Mutating a nanobody against a Thermomonosporaceae surface antigen

A loop histidine, with a second one two residues along, marked the binding site on this surface antigen from Thermomonosporaceae. Histidine offers a binder both a flat ring to lean on and nitrogens for hydrogen bonding.

The target, possibly one domain of a larger protein: MHRMIATAVVVSASAALFPAAPATAAASAPKAAPKAAPSVVAAPEVTSAACKKPCNRKIVNDYPYKTSSWHKTDPWNFYRRECVSFAAWRIRQRLGVKFHNHFRGVQWGNAKNWDNAARRARVKVNRTPKVGAIAQWNAGKFGHVAYVARVNRSTVVVEEYNKGGTHRYGTRTIKRSSVQNYIHFF

The starting nanobody: EVQLVESGGGLVQPGGSLRLSCAASGRTSIIGAMGWFRQAPGQEREFVALILPDSGITDYSDSAKGRFTISRDNAKNTVYLQMNSLKPEDTGVYFCAASGRGGNYFDYWGQGTQVTVSS

Numbering runs sequentially along each chain, with no antibody scheme. Every structure here was modelled, and every binding outcome is a prediction from the modelled interface, not a measurement.

At the start, the nanobody's L50, L52, I57 and D59 surrounded target H100, while its A33, L50 and F106 rested against target H102. Its CDR3 backbone made hydrogen bonds to target N77. This design served as the current lead, and each mutation below refers to the nanobody.

1. D54->G in CDR2 sent computed binding sharply down. The aspartate had only grazed target T73, and the variant had no reliable pose. So faint a contact does not explain the drop, though glycine may have loosened the loop.

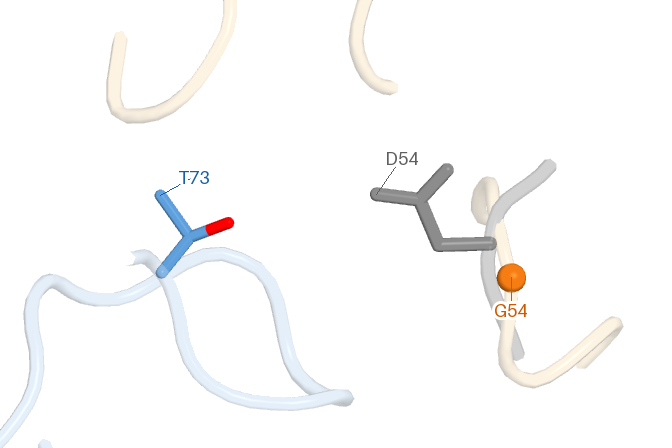
D54->G near target T73, with the old side chain in gray, the new one in orange and the target in blue. Here and below, any dashes link polar atoms that lie close in one sampled model; the text follows the consensus of the predictions, so the two can differ.

2. With D54->E and I57->L in CDR2 and G102->S in CDR3, computed binding fell steeply. Nanobody I57 had leaned on target H100, and the G102 backbone had bonded to target N77. These modest-looking swaps left no trustworthy pose, and none could be blamed individually.

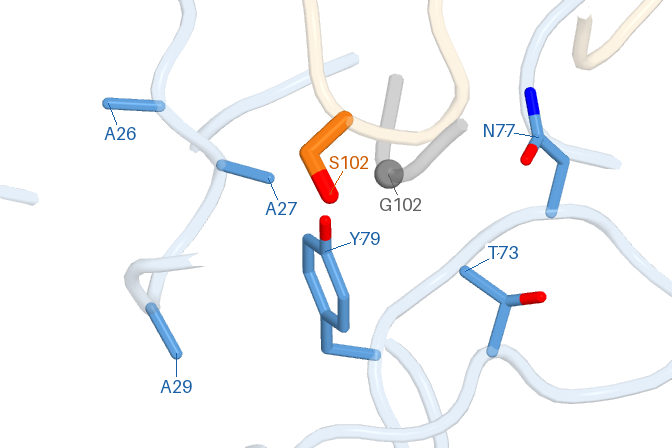
G102->S with nearby target residues, including T73, N77 and Y79.

3. Combining A33->L in CDR1 with L50->D and I57->R in CDR2 also took computed binding far down. All three original side chains had touched target H100 or H102, and the model could not place the variant with confidence. Extra bulk and two charges plausibly disrupted the greasy surface against those rings.

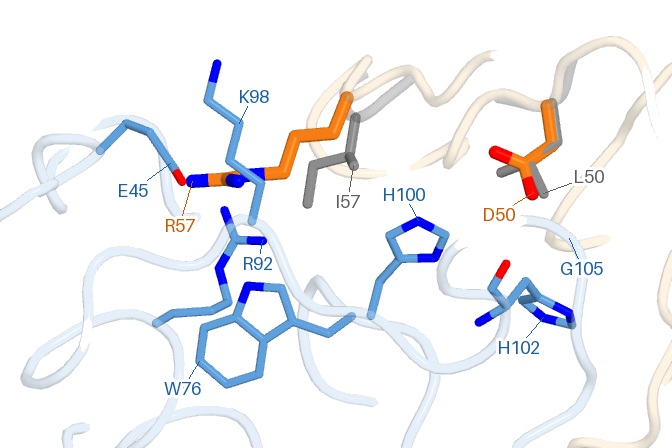
L50->D and I57->R among target residues including R92, H100 and H102.

4. Computed binding went up with Y105->R in CDR3. The tyrosine had lain against target P19, P22 and Q107, whereas the arginine only brushed Q107 in a shifted pose. The contacts do not explain the gain, but the packing on the prolines was evidently dispensable. This variant became the current lead.

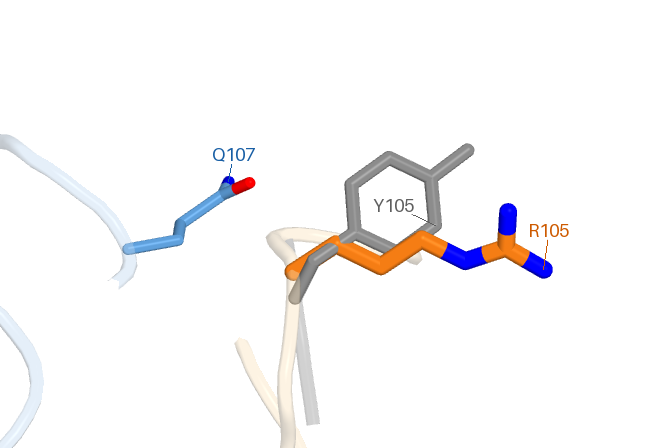
Y105->R beside target Q107.

5. G56->M in CDR2, together with G102->Y and G103->Q in CDR3, brought a large fall in computed binding. Nanobody G56 had made no lasting contact, but the backbones of G102 and G103 had bonded to target N77 and N101, respectively. No dependable pose emerged. Large side chains may have blocked that close backbone approach, although the methionine could also have contributed.

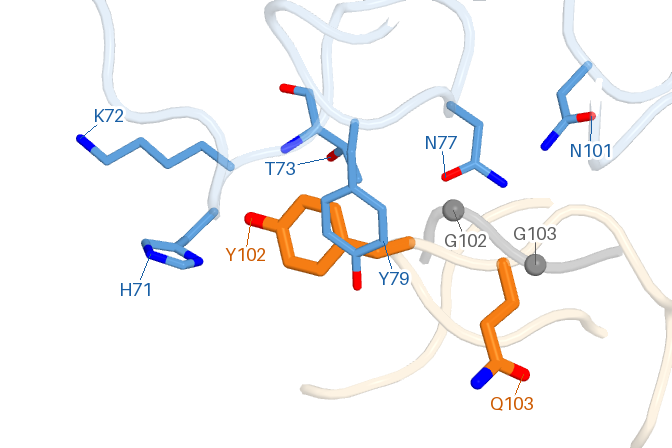
G102->Y and G103->Q near target residues including N77, Y79 and N101.

6. D54->G, now on the lead carrying R105, lowered computed binding. The light touch on target T73 disappeared and the nanobody took a different pose. As in variant 1, an effect on the loop seemed likelier than the loss of one weak contact.

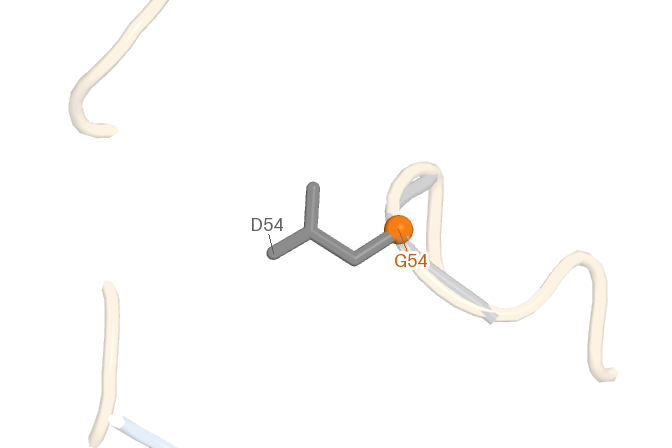
D54->G, with no target residue close enough to be drawn.

7. Computed binding went down for P53->I in CDR2 plus N104->H and R105->L in CDR3. Nanobody N104 had rested on target G109 and bonded to the backbone of target N110. In a different pose, the histidine touched target Q107 and G109 but lacked that bond. The leucine settled against target Q107, and the isoleucine skimmed target V40, where the proline had made no steady contact. The missing hydrogen bond was one possible cause.

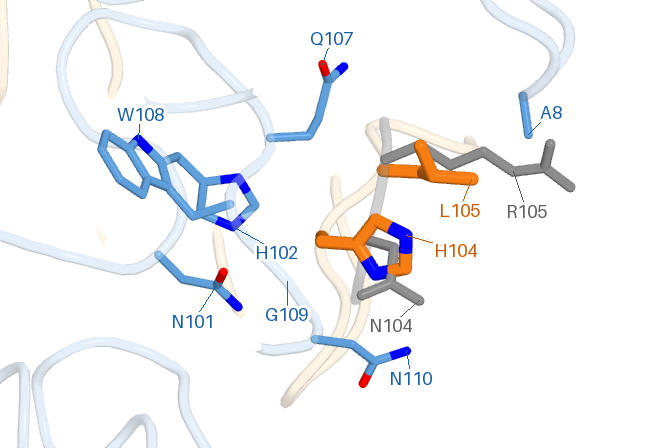
N104->H and R105->L near target residues including Q107, G109 and N110.

8. D59->E in CDR2 drove computed binding a long way down. Like the aspartate, the glutamate bonded to target H100 and the backbone of target R104, and it added packing on target F103 and R104. But the pose shifted: nanobody F47 lost target R104, nanobody L50 lost target H100, and the nanobody G100 backbone lost target N77. The extra methylene apparently kept the local bonds at the expense of the wider fit.

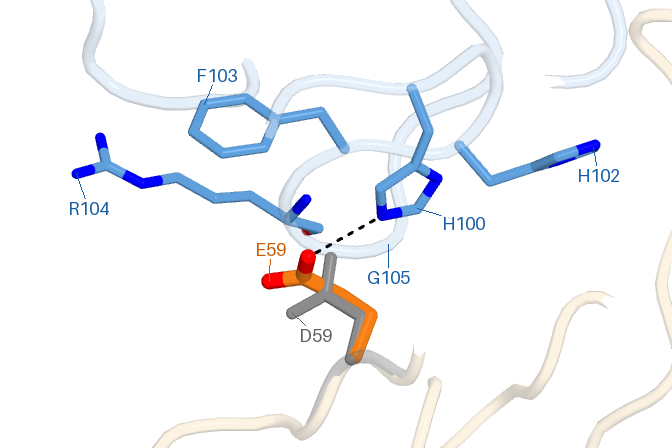
D59->E beside target residues including H100, F103 and R104.

9. For I57->E in CDR2, the drop in computed binding was large. The side chain traded its packing on target H100 for a salt bridge with R92, on a target helix. As the pose moved, nanobody L52 came off target W76, and nanobody S55 lost both its packing and its hydrogen bond to target P75. The charge pair seems to have drawn CDR2 away from more useful contacts.

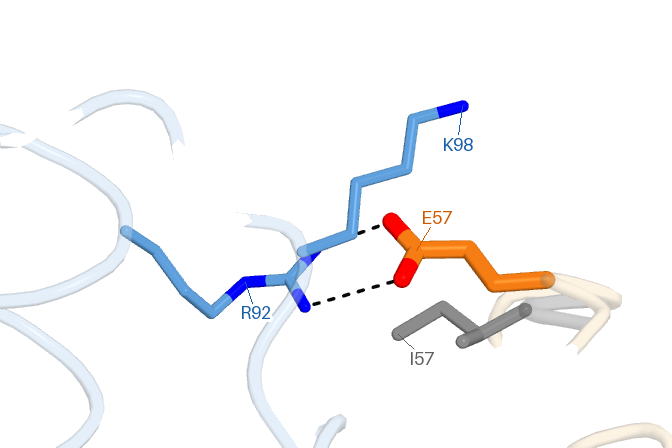
I57->E near target R92 and K98.

10. I30->R in CDR1, with P53->L and D54->G in CDR2, raised computed binding. None of the new residues touched the target consistently, and of the old ones only D54 had even grazed it. In the shifted pose, nanobody L52 gained target H102 and the nanobody G103 backbone bonded to target Q107, while nanobody I57 left target H100. The benefit was presumably indirect, perhaps through loop shape. No single mutation could take the credit, and D54->G had twice been unfavorable alone. All three were carried into the current lead.

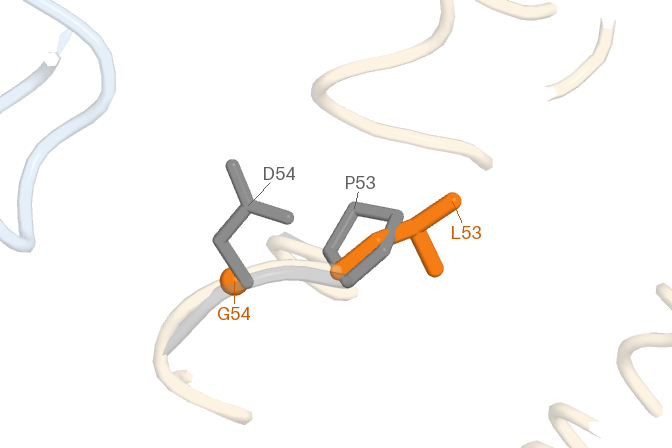
D54->G and P53->L, with no target residue within drawing distance.

11. Computed binding dropped heavily with L50->P in CDR2. The leucine had spanned target H100 and H102, while the proline reached only H102 and the pose shifted. Proline also lacks a backbone NH, so it may have distorted the strand supporting the neighboring contact residues.

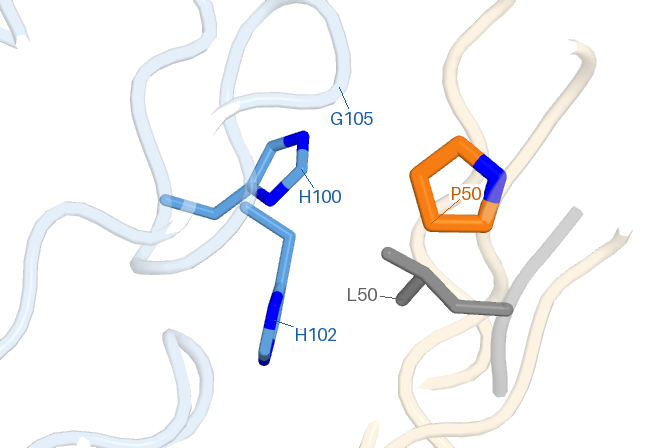
L50->P facing target H100, H102 and G105.

12. F106->Y in CDR3 moved computed binding up. The phenylalanine had sat against target H102. The tyrosine instead lay on target G105 and Q107 and bonded to the G105 backbone, suggesting that its hydroxyl had found a polar anchor. The pose shifted and nanobody L50 lost target H100, which hints that this loss alone did not explain variant 11. The current lead now included Y106.

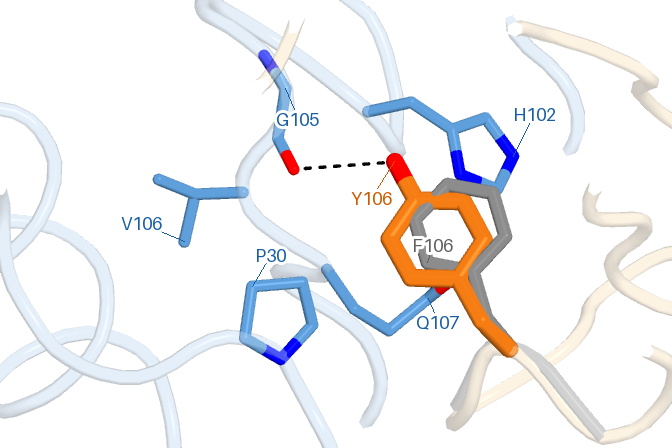
F106->Y among target residues including H102, G105 and Q107.

13. A33->H in CDR1 cut computed binding severely. The alanine's methyl group had fitted against target H102, and with histidine the model found no convincing pose. There was probably too little room for a ring, consistent with variant 3, which had included a leucine here.

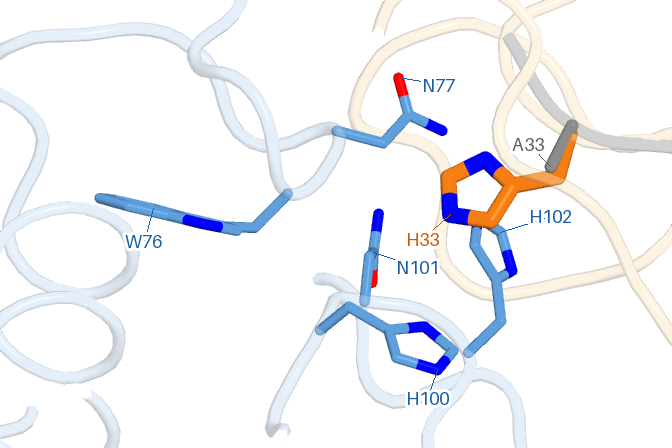
A33->H near target residues including W76, H100 and H102.

14. After D107->L in CDR3, computed binding went down. Neither residue held a steady contact with the target, yet the pose was different. The contacts offer no explanation, though the aspartate may have helped shape the loop.

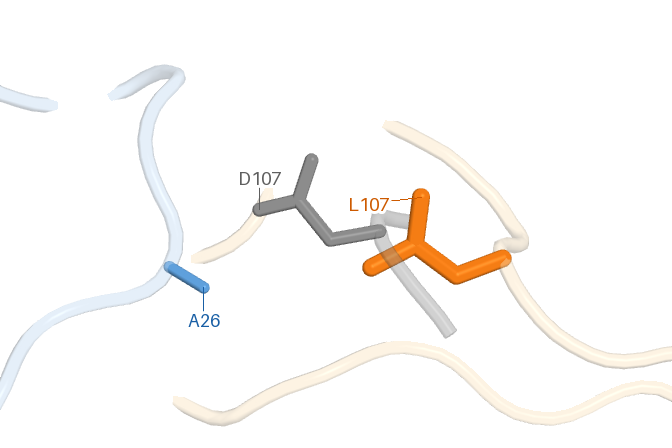
D107->L near target A26.

15. D59->E in CDR2, joined by G102->S and R105->D in CDR3, reduced computed binding. The glutamate again kept both hydrogen bonds and added packing on target F103 and R104. The serine touched target Y79 in place of the glycine's bond to target N77, and the new aspartate brushed target M1, R3 and Q107. In the shifted pose, nanobody G32 gained a backbone bond to target N77 and nanobody I57 regained target H100. However, the backbones of nanobody G100, R101 and G103 lost their bonds to target N77, Y79 and N101, respectively. That unravelling plausibly outweighed the gains, though it could not be pinned on one mutation.

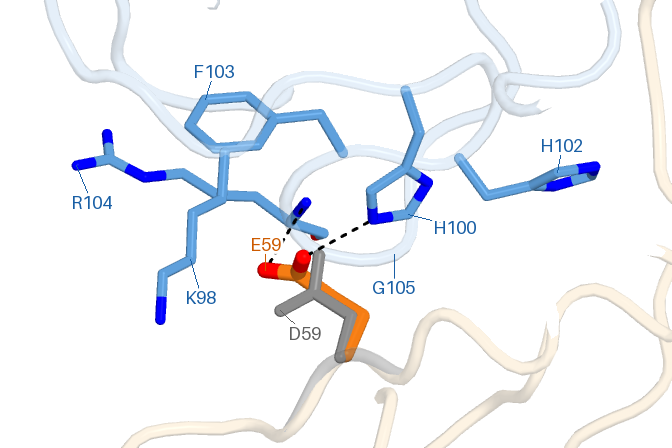
D59->E beside target residues including H100, F103 and R104.

The best design was variant 12, carrying I30->R, P53->L, D54->G, Y105->R and F106->Y. Its predicted binding was far above that of the start, and its interface was modelled with confidence.

Its sequence: EVQLVESGGGLVQPGGSLRLSCAASGRTSRIGAMGWFRQAPGQEREFVALILLGSGITDYSDSAKGRFTISRDNAKNTVYLQMNSLKPEDTGVYFCAASGRGGNRYDYWGQGTQVTVSS

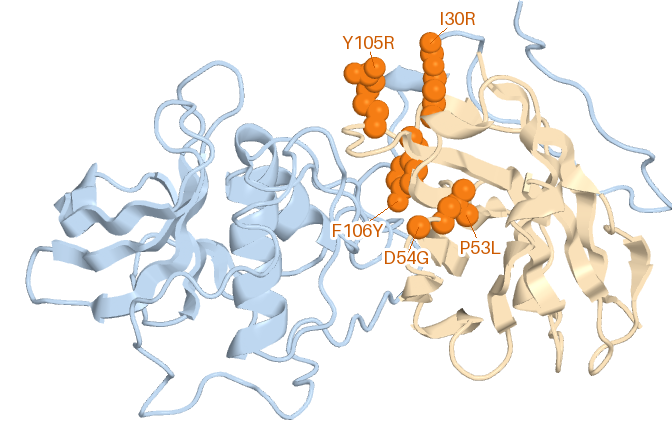
The whole final complex, with the target in pale blue, the nanobody in pale orange and the side chains that differ from the start as orange spheres.

For this target, the predictions favor a snug, largely nonpolar fit around its H100 and H102. On the nanobody, that means a small alanine at 33, leucines at 50 and 52, and a short aspartate at 59 bonding to target H100 and the target R104 backbone. Nanobody S55 and L52 hold target P75 and W76, and framework F47 covers target R104 and G105, although these three nanobody positions were never varied.

In CDR3, the predictions favor keeping the glycine-rich stretch from 100 to 103, whose backbone bonds to target N77, Y79, N101 and Q107. It is flanked by S99 bonding to target Q107 and N104 bonding to the target N110 backbone. Arginine is preferred over tyrosine at 105, and tyrosine over phenylalanine at 106.

The predictions discourage bulk at nanobody position 33, proline at 50, glutamate at 57 or 59, leucine at 107, and glycine at 54 on its own. They also caution against side chains at 102 and 103, though those were tried only in combinations. A new salt bridge or extra packing did not raise computed binding when the surrounding contacts came apart.